# An antibody Fv against an acidic acyl carrier protein

A lone tyrosine, the only one in its chain, sat in a helix lined with aspartates and glutamates. That helix formed part of the binding site on the target, an acyl carrier protein from Peptoniphilaceae. The structures and binding outcomes described here were all computed, with no affinity measurement behind them.

Target sequence: MRERILQLIADQFGRDVDELEEDMTFVDDLGADSIDIVELVMSIEDEFSIELEEDHLKELSTISDVIEYAKELNIEGE

Starting Fv: VH: QVQLVQSGAEVKKPGASVKVSCKASGYTFTDYAMSWVRQAPGQGLEWMGVIWSGGTTRYAQKLQGRVTMTTDTSTSTAYMELRSLRSDDTAVYYCARRRFTRLDVWGQGTTVTVSS VL: DIQMTQSPSSLSASVGDRVTITCRASEDIIFGLSWYQQKPGKAPKLLIYATDNLETGVPSRFSGSGSGTDFTLTISSLQPEDFATYYCQQGDSYITFGQGTKLEIK

This is the structural model for those sequences.
């Protein structure tokens, strides 16, 4: 899951997956706008056949936040 | 219950350093980052920085070069060291657990007084 | 860095009043905004995260709203225990707090 999410982020922002660090922010470090975030979310939902909660999407500002949320979904996805 | 317990009050002279500890309990320490926030008397909250469990840090630009944040995972304890203290570093220093963008659990605060 | 400006800096209100506190960001906020309450001598307490989500145990008279650069915290019917200072916090670019709004009961 972690490696696949990192690859989706790398693809969305035109980066090498090896460049991504957990402390990177989508806004400052990856230059994201609202459209970029919507597209990333859609790619994650498609990849894992899941629906991400809208309220949580408003607090996933770093790479580590996305990974943390995906980890919680595995635990809670029962 | 999730709890953050900080070390006791400190009185320092200008030019000295202070190291504040923050012991976590009630959750898996390595699952969350720890932020540090300070508050000068009568003033607002100032974010100082954050440390992730792997040792990655990000510091407020104002404090870059004077602050070091570390963790000891074996004791579930975070540390914040501020060097070259000045009188305007007098403040209450808080540790706060970062869950996503929010600071959901706070320590009780540690008063650091810097006076000549 | 994203600067957060709160309005007003202080206000006085009566028990039962509807109170609104505004927070303005220097840039659009994509990931929403958190609100904290702090009483004298105490650590801040998280009230609202992601713009409009109530933290567990927070009374429903508190609500948040906003988007872009403009955000509000609303207390629908002010209670005596709501006397405190309130801070907004953005998380898009590290963390920045507003300067605070001191709420005094008349």

Numbering ran sequentially along each chain. Binder residues are marked VH or VL, and unmarked residues belong to the target.

At the outset, VH Phe100 lay against that tyrosine, Tyr69, with neighbouring CDR-H3 arginines pairing with Glu59, Asp65 and Glu72. CDR-H2 faced the acidic loop around Glu22 and Asp23, while VL reached from Val27 across to Asp55. Each mutant was built on the current lead, the best design so far, and compared with it.

## CDR-H2, CDR-L1 and the target's loops

VH p.Thr56Arg/VL p.Phe31Thr was evaluated and predicted to bind more strongly than the starting design. VH Thr56 had hydrogen-bonded to Glu22 and touched Asp23; arginine lay against Glu21 and formed a salt bridge with Asp23. VL Phe31 had reached Phe26, Val27, Ile37, Lys58, Leu60 and Ser61, whereas threonine kept only Ser61. VH Thr101 also lost its backbone bond to Glu59. The new charge pair may have outweighed these losses, but the two replacements were not separated. Both were carried forward.

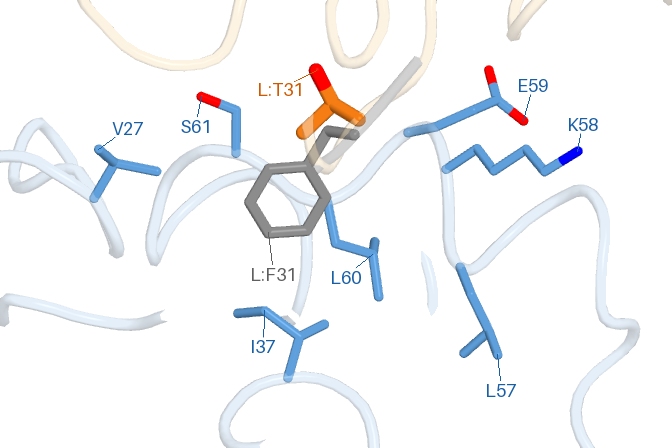
VL p.Phe31Thr beside Val27, Ile37, Lys58, Leu60 and Ser61, with the old side chain gray, the new one orange and target residues blue. Dashes in these pictures mark polar contacts in a single prediction; the text follows the consensus of the predictions, so the two can differ.

For VH p.Trp52Phe, the predicted binding outlook was positive. Phenylalanine gave up tryptophan's hydrogen bond to Ser64, but stayed against Glu22, Asp23 and Ser64 and added Thr62. The backbone of VH Gly54, Gly55 and Arg56 gained hydrogen bonds to Glu22, suggesting that the smaller ring let CDR-H2 settle against the target. This mutant became the current lead.

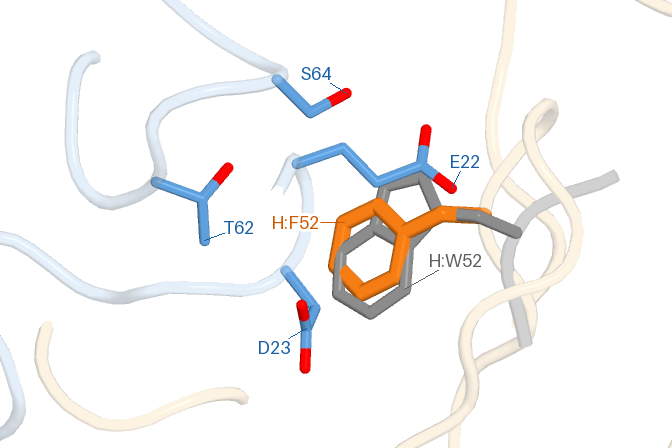
VH p.Trp52Phe with Glu22, Asp23, Thr62 and Ser64.

The predicted affinity conferred by VH p.Gly54Arg roughly equalled that of the current lead. The backbone bond to Glu22 survived, and the new side chain lay against both Glu22 and Arg2. Repulsion from Arg2 may have cancelled the benefit of extra contact, since even an acidic target has positive spots. Glycine was retained.

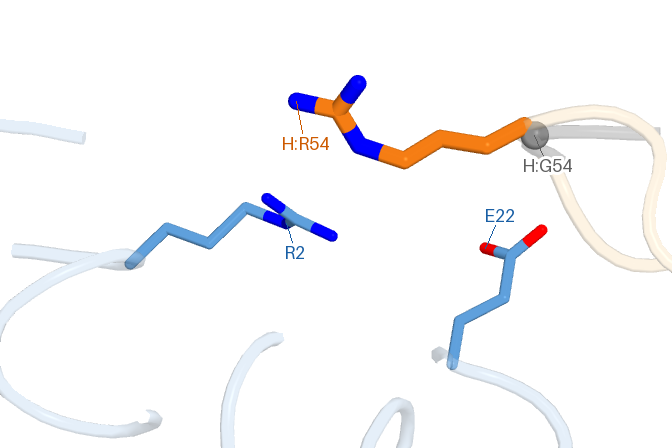
VH p.Gly54Arg with Arg2 and Glu22.

## CDR-H3 and the neighbouring VL surface

On evaluation, VH p.Phe100Tyr/VL p.Tyr49Arg was expected to bind more weakly than the current lead. VH Tyr100 kept the ring's contacts, added Leu60 and hydrogen-bonded to Glu72, but lost a backbone bond to Glu68. VL Arg49 turned simple contact with Glu59 into a salt bridge, while VH Phe52 left Thr62. These mostly attractive changes did not explain the decline, and the pair was dropped.

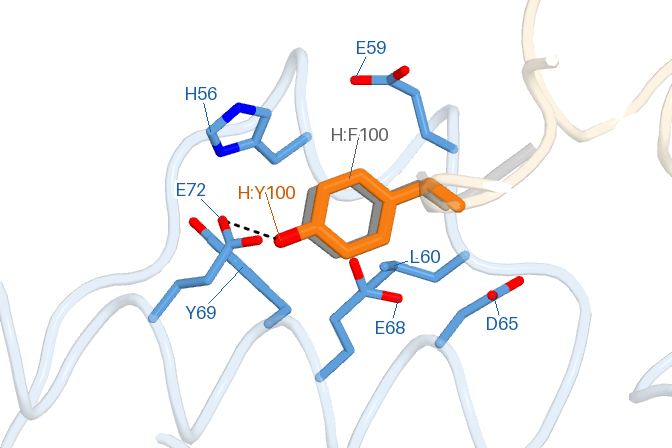
VH p.Phe100Tyr among Glu59, Leu60, Asp65, Glu68, Tyr69 and Glu72.

The computed outlook for VL p.Asp92Gly was negative. The CDR-L3 aspartate had rested on Val27, whereas glycine only grazed Ser61 and Thr62. Some contacts appeared elsewhere, but VH Arg98 lost its hydrogen bond to Ser61 and VL Ile30 left Asp33. The aspartate probably helped to seat the loop despite its charge, and it stayed.

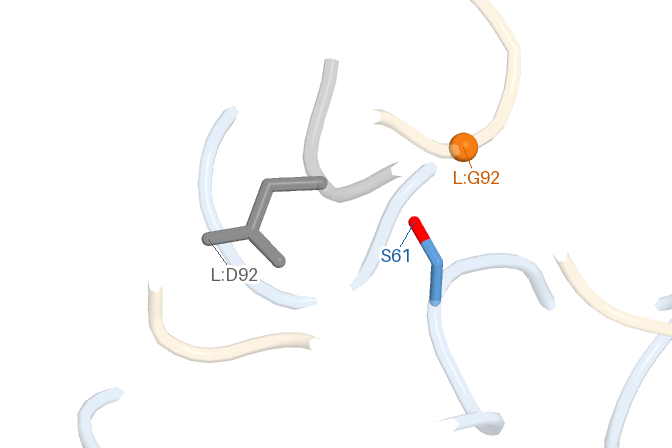
VL p.Asp92Gly near Ser61, with the old binder laid onto the new pose.

## Around Glu22 and Asp23

With VH p.Phe52Leu/p.Arg56Gly, predicted affinity trailed far behind the current lead. The mutant could not be placed reliably on the target, so its contacts were unknown. It had removed both the ring beside Glu22 and Ser64 and the arginine then bridging Glu21 and Asp23, plausibly leaving CDR-H2 with little grip. Neither replacement was kept.

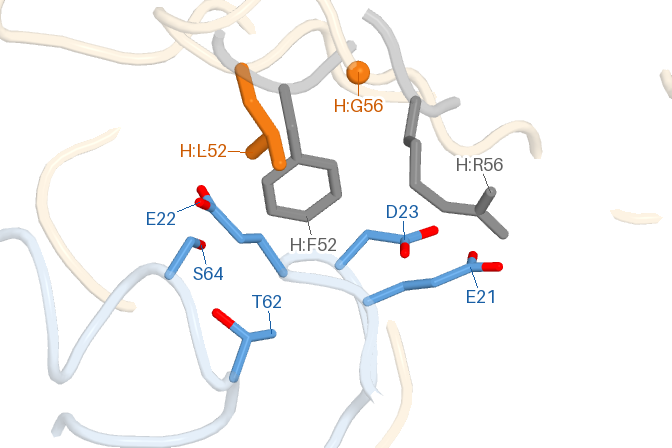
VH p.Phe52Leu/p.Arg56Gly with Glu21, Glu22, Asp23, Thr62 and Ser64.

Evaluation of VH p.Arg56Ser/VL p.Tyr94Gly predicted far weaker binding than the current lead. VH Ser56 hydrogen-bonded to Glu22 but could not replace the salt bridges. VL Tyr94 had bonded to the Asp23 backbone and rested on Thr25, whereas glycine made no lasting contact. Both chains thus gave up contacts with the same loop, a likely cause of the fall, and the mutant was discarded.

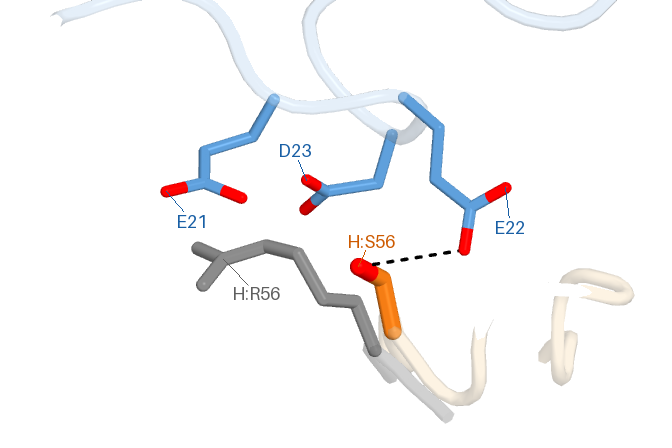
VH p.Arg56Ser with Glu21, Glu22 and Asp23.

## The helices carrying Glu59 and Glu68

VH p.Tyr32His/VL p.Tyr49Arg had a positive predicted binding outlook. VH His32 added a hydrogen bond to Glu68, which tyrosine had merely touched. VL Arg49, a framework residue, now bridged both Asp55 and Glu59, and VH Thr101 regained its backbone bond to Glu59. The same arginine had reached only Glu59 in the earlier, weaker pairing, so its value may have depended on context. Both replacements entered the current lead.

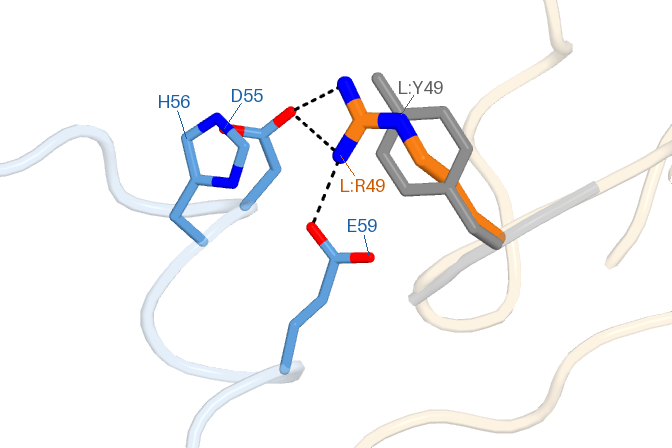
VL p.Tyr49Arg with Asp55, His56 and Glu59.

The modelled affinity of VH p.Phe100Tyr/VL p.Ile95Trp was about level with that of the current lead. VH Tyr100 again hydrogen-bonded to Glu72, this time giving up His56 and Leu60, so the hydroxyl seemed to offer no net gain. Neither side chain at VL 95 touched the target consistently. The current lead stood.

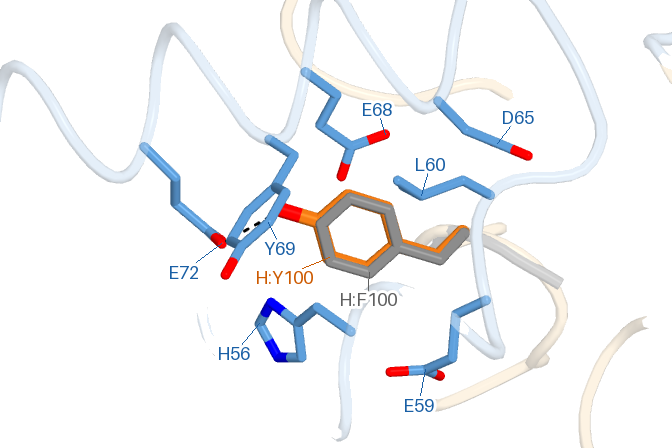
VH p.Phe100Tyr among His56, Glu59, Leu60, Asp65, Glu68, Tyr69 and Glu72.

## The acidic loop and the edges of the site

When evaluated, VH p.Arg56His/p.Arg102Tyr was predicted to bind far more weakly than the current lead. No dependable pose emerged. The arginines had paired with Asp23 and Glu59, respectively, and neither a mostly neutral histidine nor a tyrosine would readily supply that charge. Both arginines were retained.

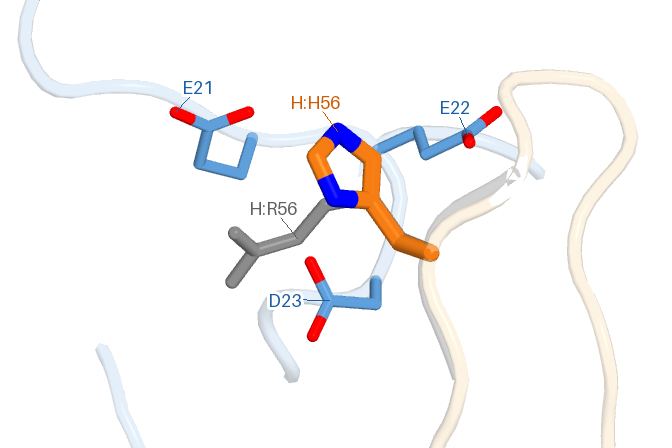
VH p.Arg56His near Glu21, Glu22 and Asp23, with the mutant laid onto the earlier design's pose.

The predicted outlook for VH p.Thr57Ser/VL p.Tyr94Leu was neutral. Either residue at VH 57 only brushed Asp23. VL Leu94 lost the bond to the Asp23 backbone but kept contact with Thr25, and VH Arg56 gained a salt bridge to Glu21. Set beside the glycine mutant, this hinted that bulk at VL 94 mattered more than the hydroxyl, though the partner replacements differed. The pair was not adopted.

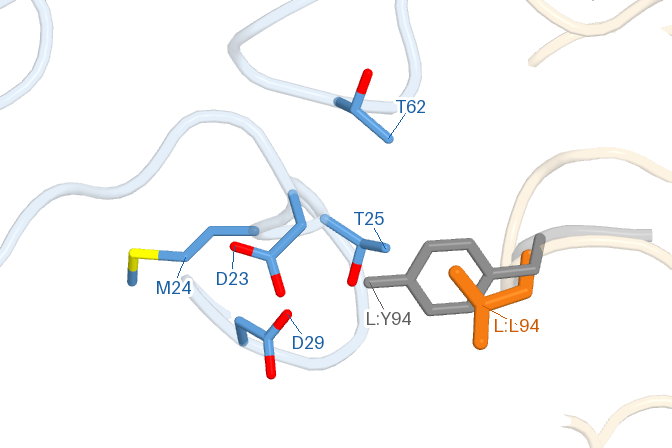
VL p.Tyr94Leu with Asp23, Met24, Thr25, Asp29 and Thr62.

The affinity expected from VH p.Arg56His/VL p.Gly32Tyr fell far short of the current lead's. The model found no trustworthy placement. Besides removing the arginine that paired with Asp23, the mutant put a large ring where VL Gly32 had bonded backbone to backbone with Lys58. Crowding there may have compounded the loss of charge, and neither replacement was carried forward.

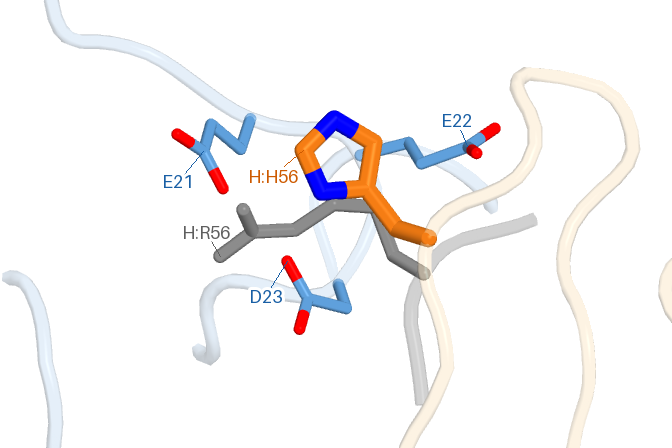
VH p.Arg56His with Glu21, Glu22 and Asp23.

Evaluated next, VH p.Asp31Leu/VL p.Ser93Lys was predicted to bind less strongly than the current lead. VL Lys93 upgraded a hydrogen bond with Asp28 to a salt bridge, but VH Leu31 could only rest against Lys71, with which aspartate had paired. VH His32 also lost Glu68, and VH Arg58 lost its bridge to Asp29. The losses apparently outweighed the gains, and the mutant was set aside.

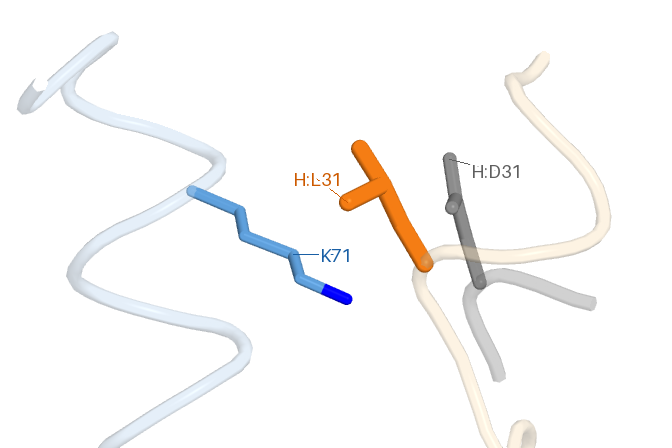
VH p.Asp31Leu with Lys71.

For VH p.Arg58Phe/VL p.Ala50Lys, the computed binding outlook was strongly negative. Its position on the target was too uncertain to interpret. VH Arg58 had bridged Asp23 and Asp29, which phenylalanine could not do. VL Ala50 had sat against Glu59, where lysine offered a suitable charge but may have lacked room. The current lead was unchanged.

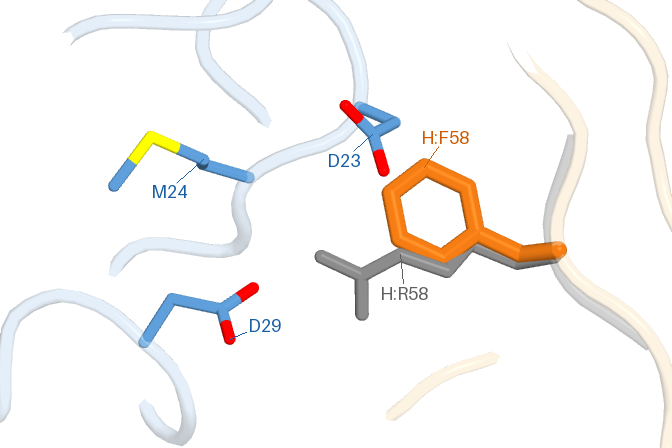
VH p.Arg58Phe near Asp23, Met24 and Asp29, with the mutant laid onto the earlier design's pose.

The predicted affinity conferred by VH p.Phe52Trp/p.Arg56Ser lagged far behind that of the current lead. Tryptophan recovered its hydrogen bond to Ser64, but serine only touched Asp23, and the backbone bonds from VH 54, 55 and 56 to Glu22 vanished. Those bonds had survived with VH Ser56 beside phenylalanine, which supported the idea that the larger ring held the loop away. The pair was not kept.

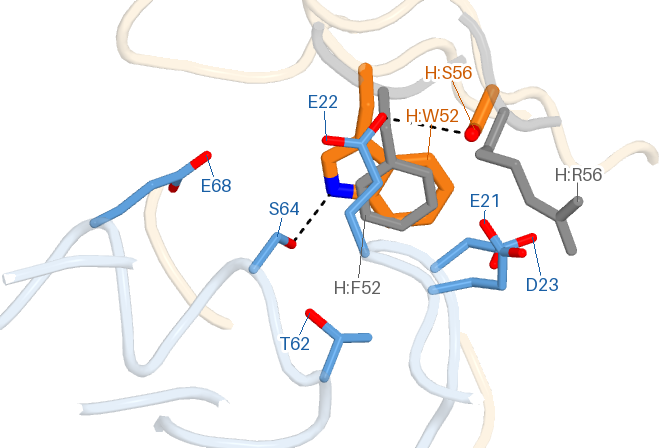
VH p.Phe52Trp/p.Arg56Ser with Glu21, Glu22, Asp23, Thr62, Ser64 and Glu68.

## The interface as a whole

The best design carried VH p.Tyr32His/p.Trp52Phe/p.Thr56Arg and VL p.Phe31Thr/p.Tyr49Arg. It had a confidently modelled interface and was predicted to bind far more strongly than the starting Fv.

Final Fv: VH: QVQLVQSGAEVKKPGASVKVSCKASGYTFTDHAMSWVRQAPGQGLEWMGVIFSGGRTRYAQKLQGRVTMTTDTSTSTAYMELRSLRSDDTAVYYCARRRFTRLDVWGQGTTVTVSS VL: DIQMTQSPSSLSASVGDRVTITCRASEDIITGLSWYQQKPGKAPKLLIRATDNLETGVPSRFSGSGSGTDFTLTISSLQPEDFATYYCQQGDSYITFGQGTKLEIK

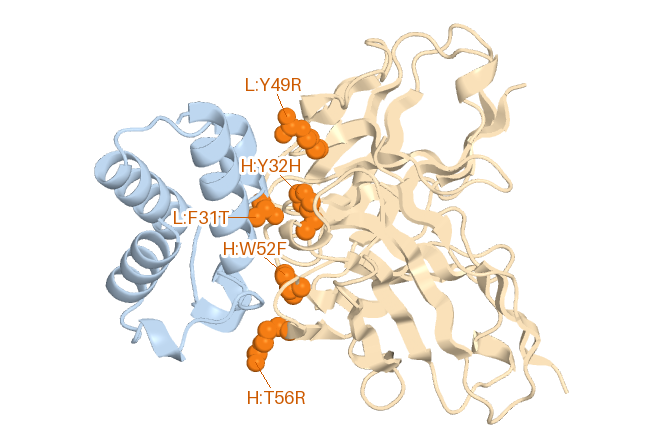
The final complex, with the target pale blue, the binder pale orange and side chains that differ from the start as orange spheres.

The predictions favoured positive charge placed against particular acids: VH Arg56 and Arg58 at Asp23 and Asp29, VH Arg98, Arg99 and Arg102 at Asp65, Glu72 and Glu59, and VL Arg49 at Asp55 and Glu59. Every mutant that removed VH Arg56 was predicted to bind far more weakly, although each carried a second replacement.

Fit mattered alongside charge. The predictions preferred phenylalanine to tryptophan at VH 52, with the CDR-H2 backbone bonded to Glu22, and gave no reason to add a hydroxyl to VH Phe100 against Tyr69. The favoured design also had a hydrogen-bonding histidine at VH 32, an acid at VH 31 facing Lys71, small residues at VL 31, 32 and 50, and a bulky one at VL 94, although these were only tested in pairs. On the computed evidence, the changes to avoid were stripping arginines from the acidic patches, cutting VL Asp92 back to glycine, and adding positive charge without checking its neighbours and the room available.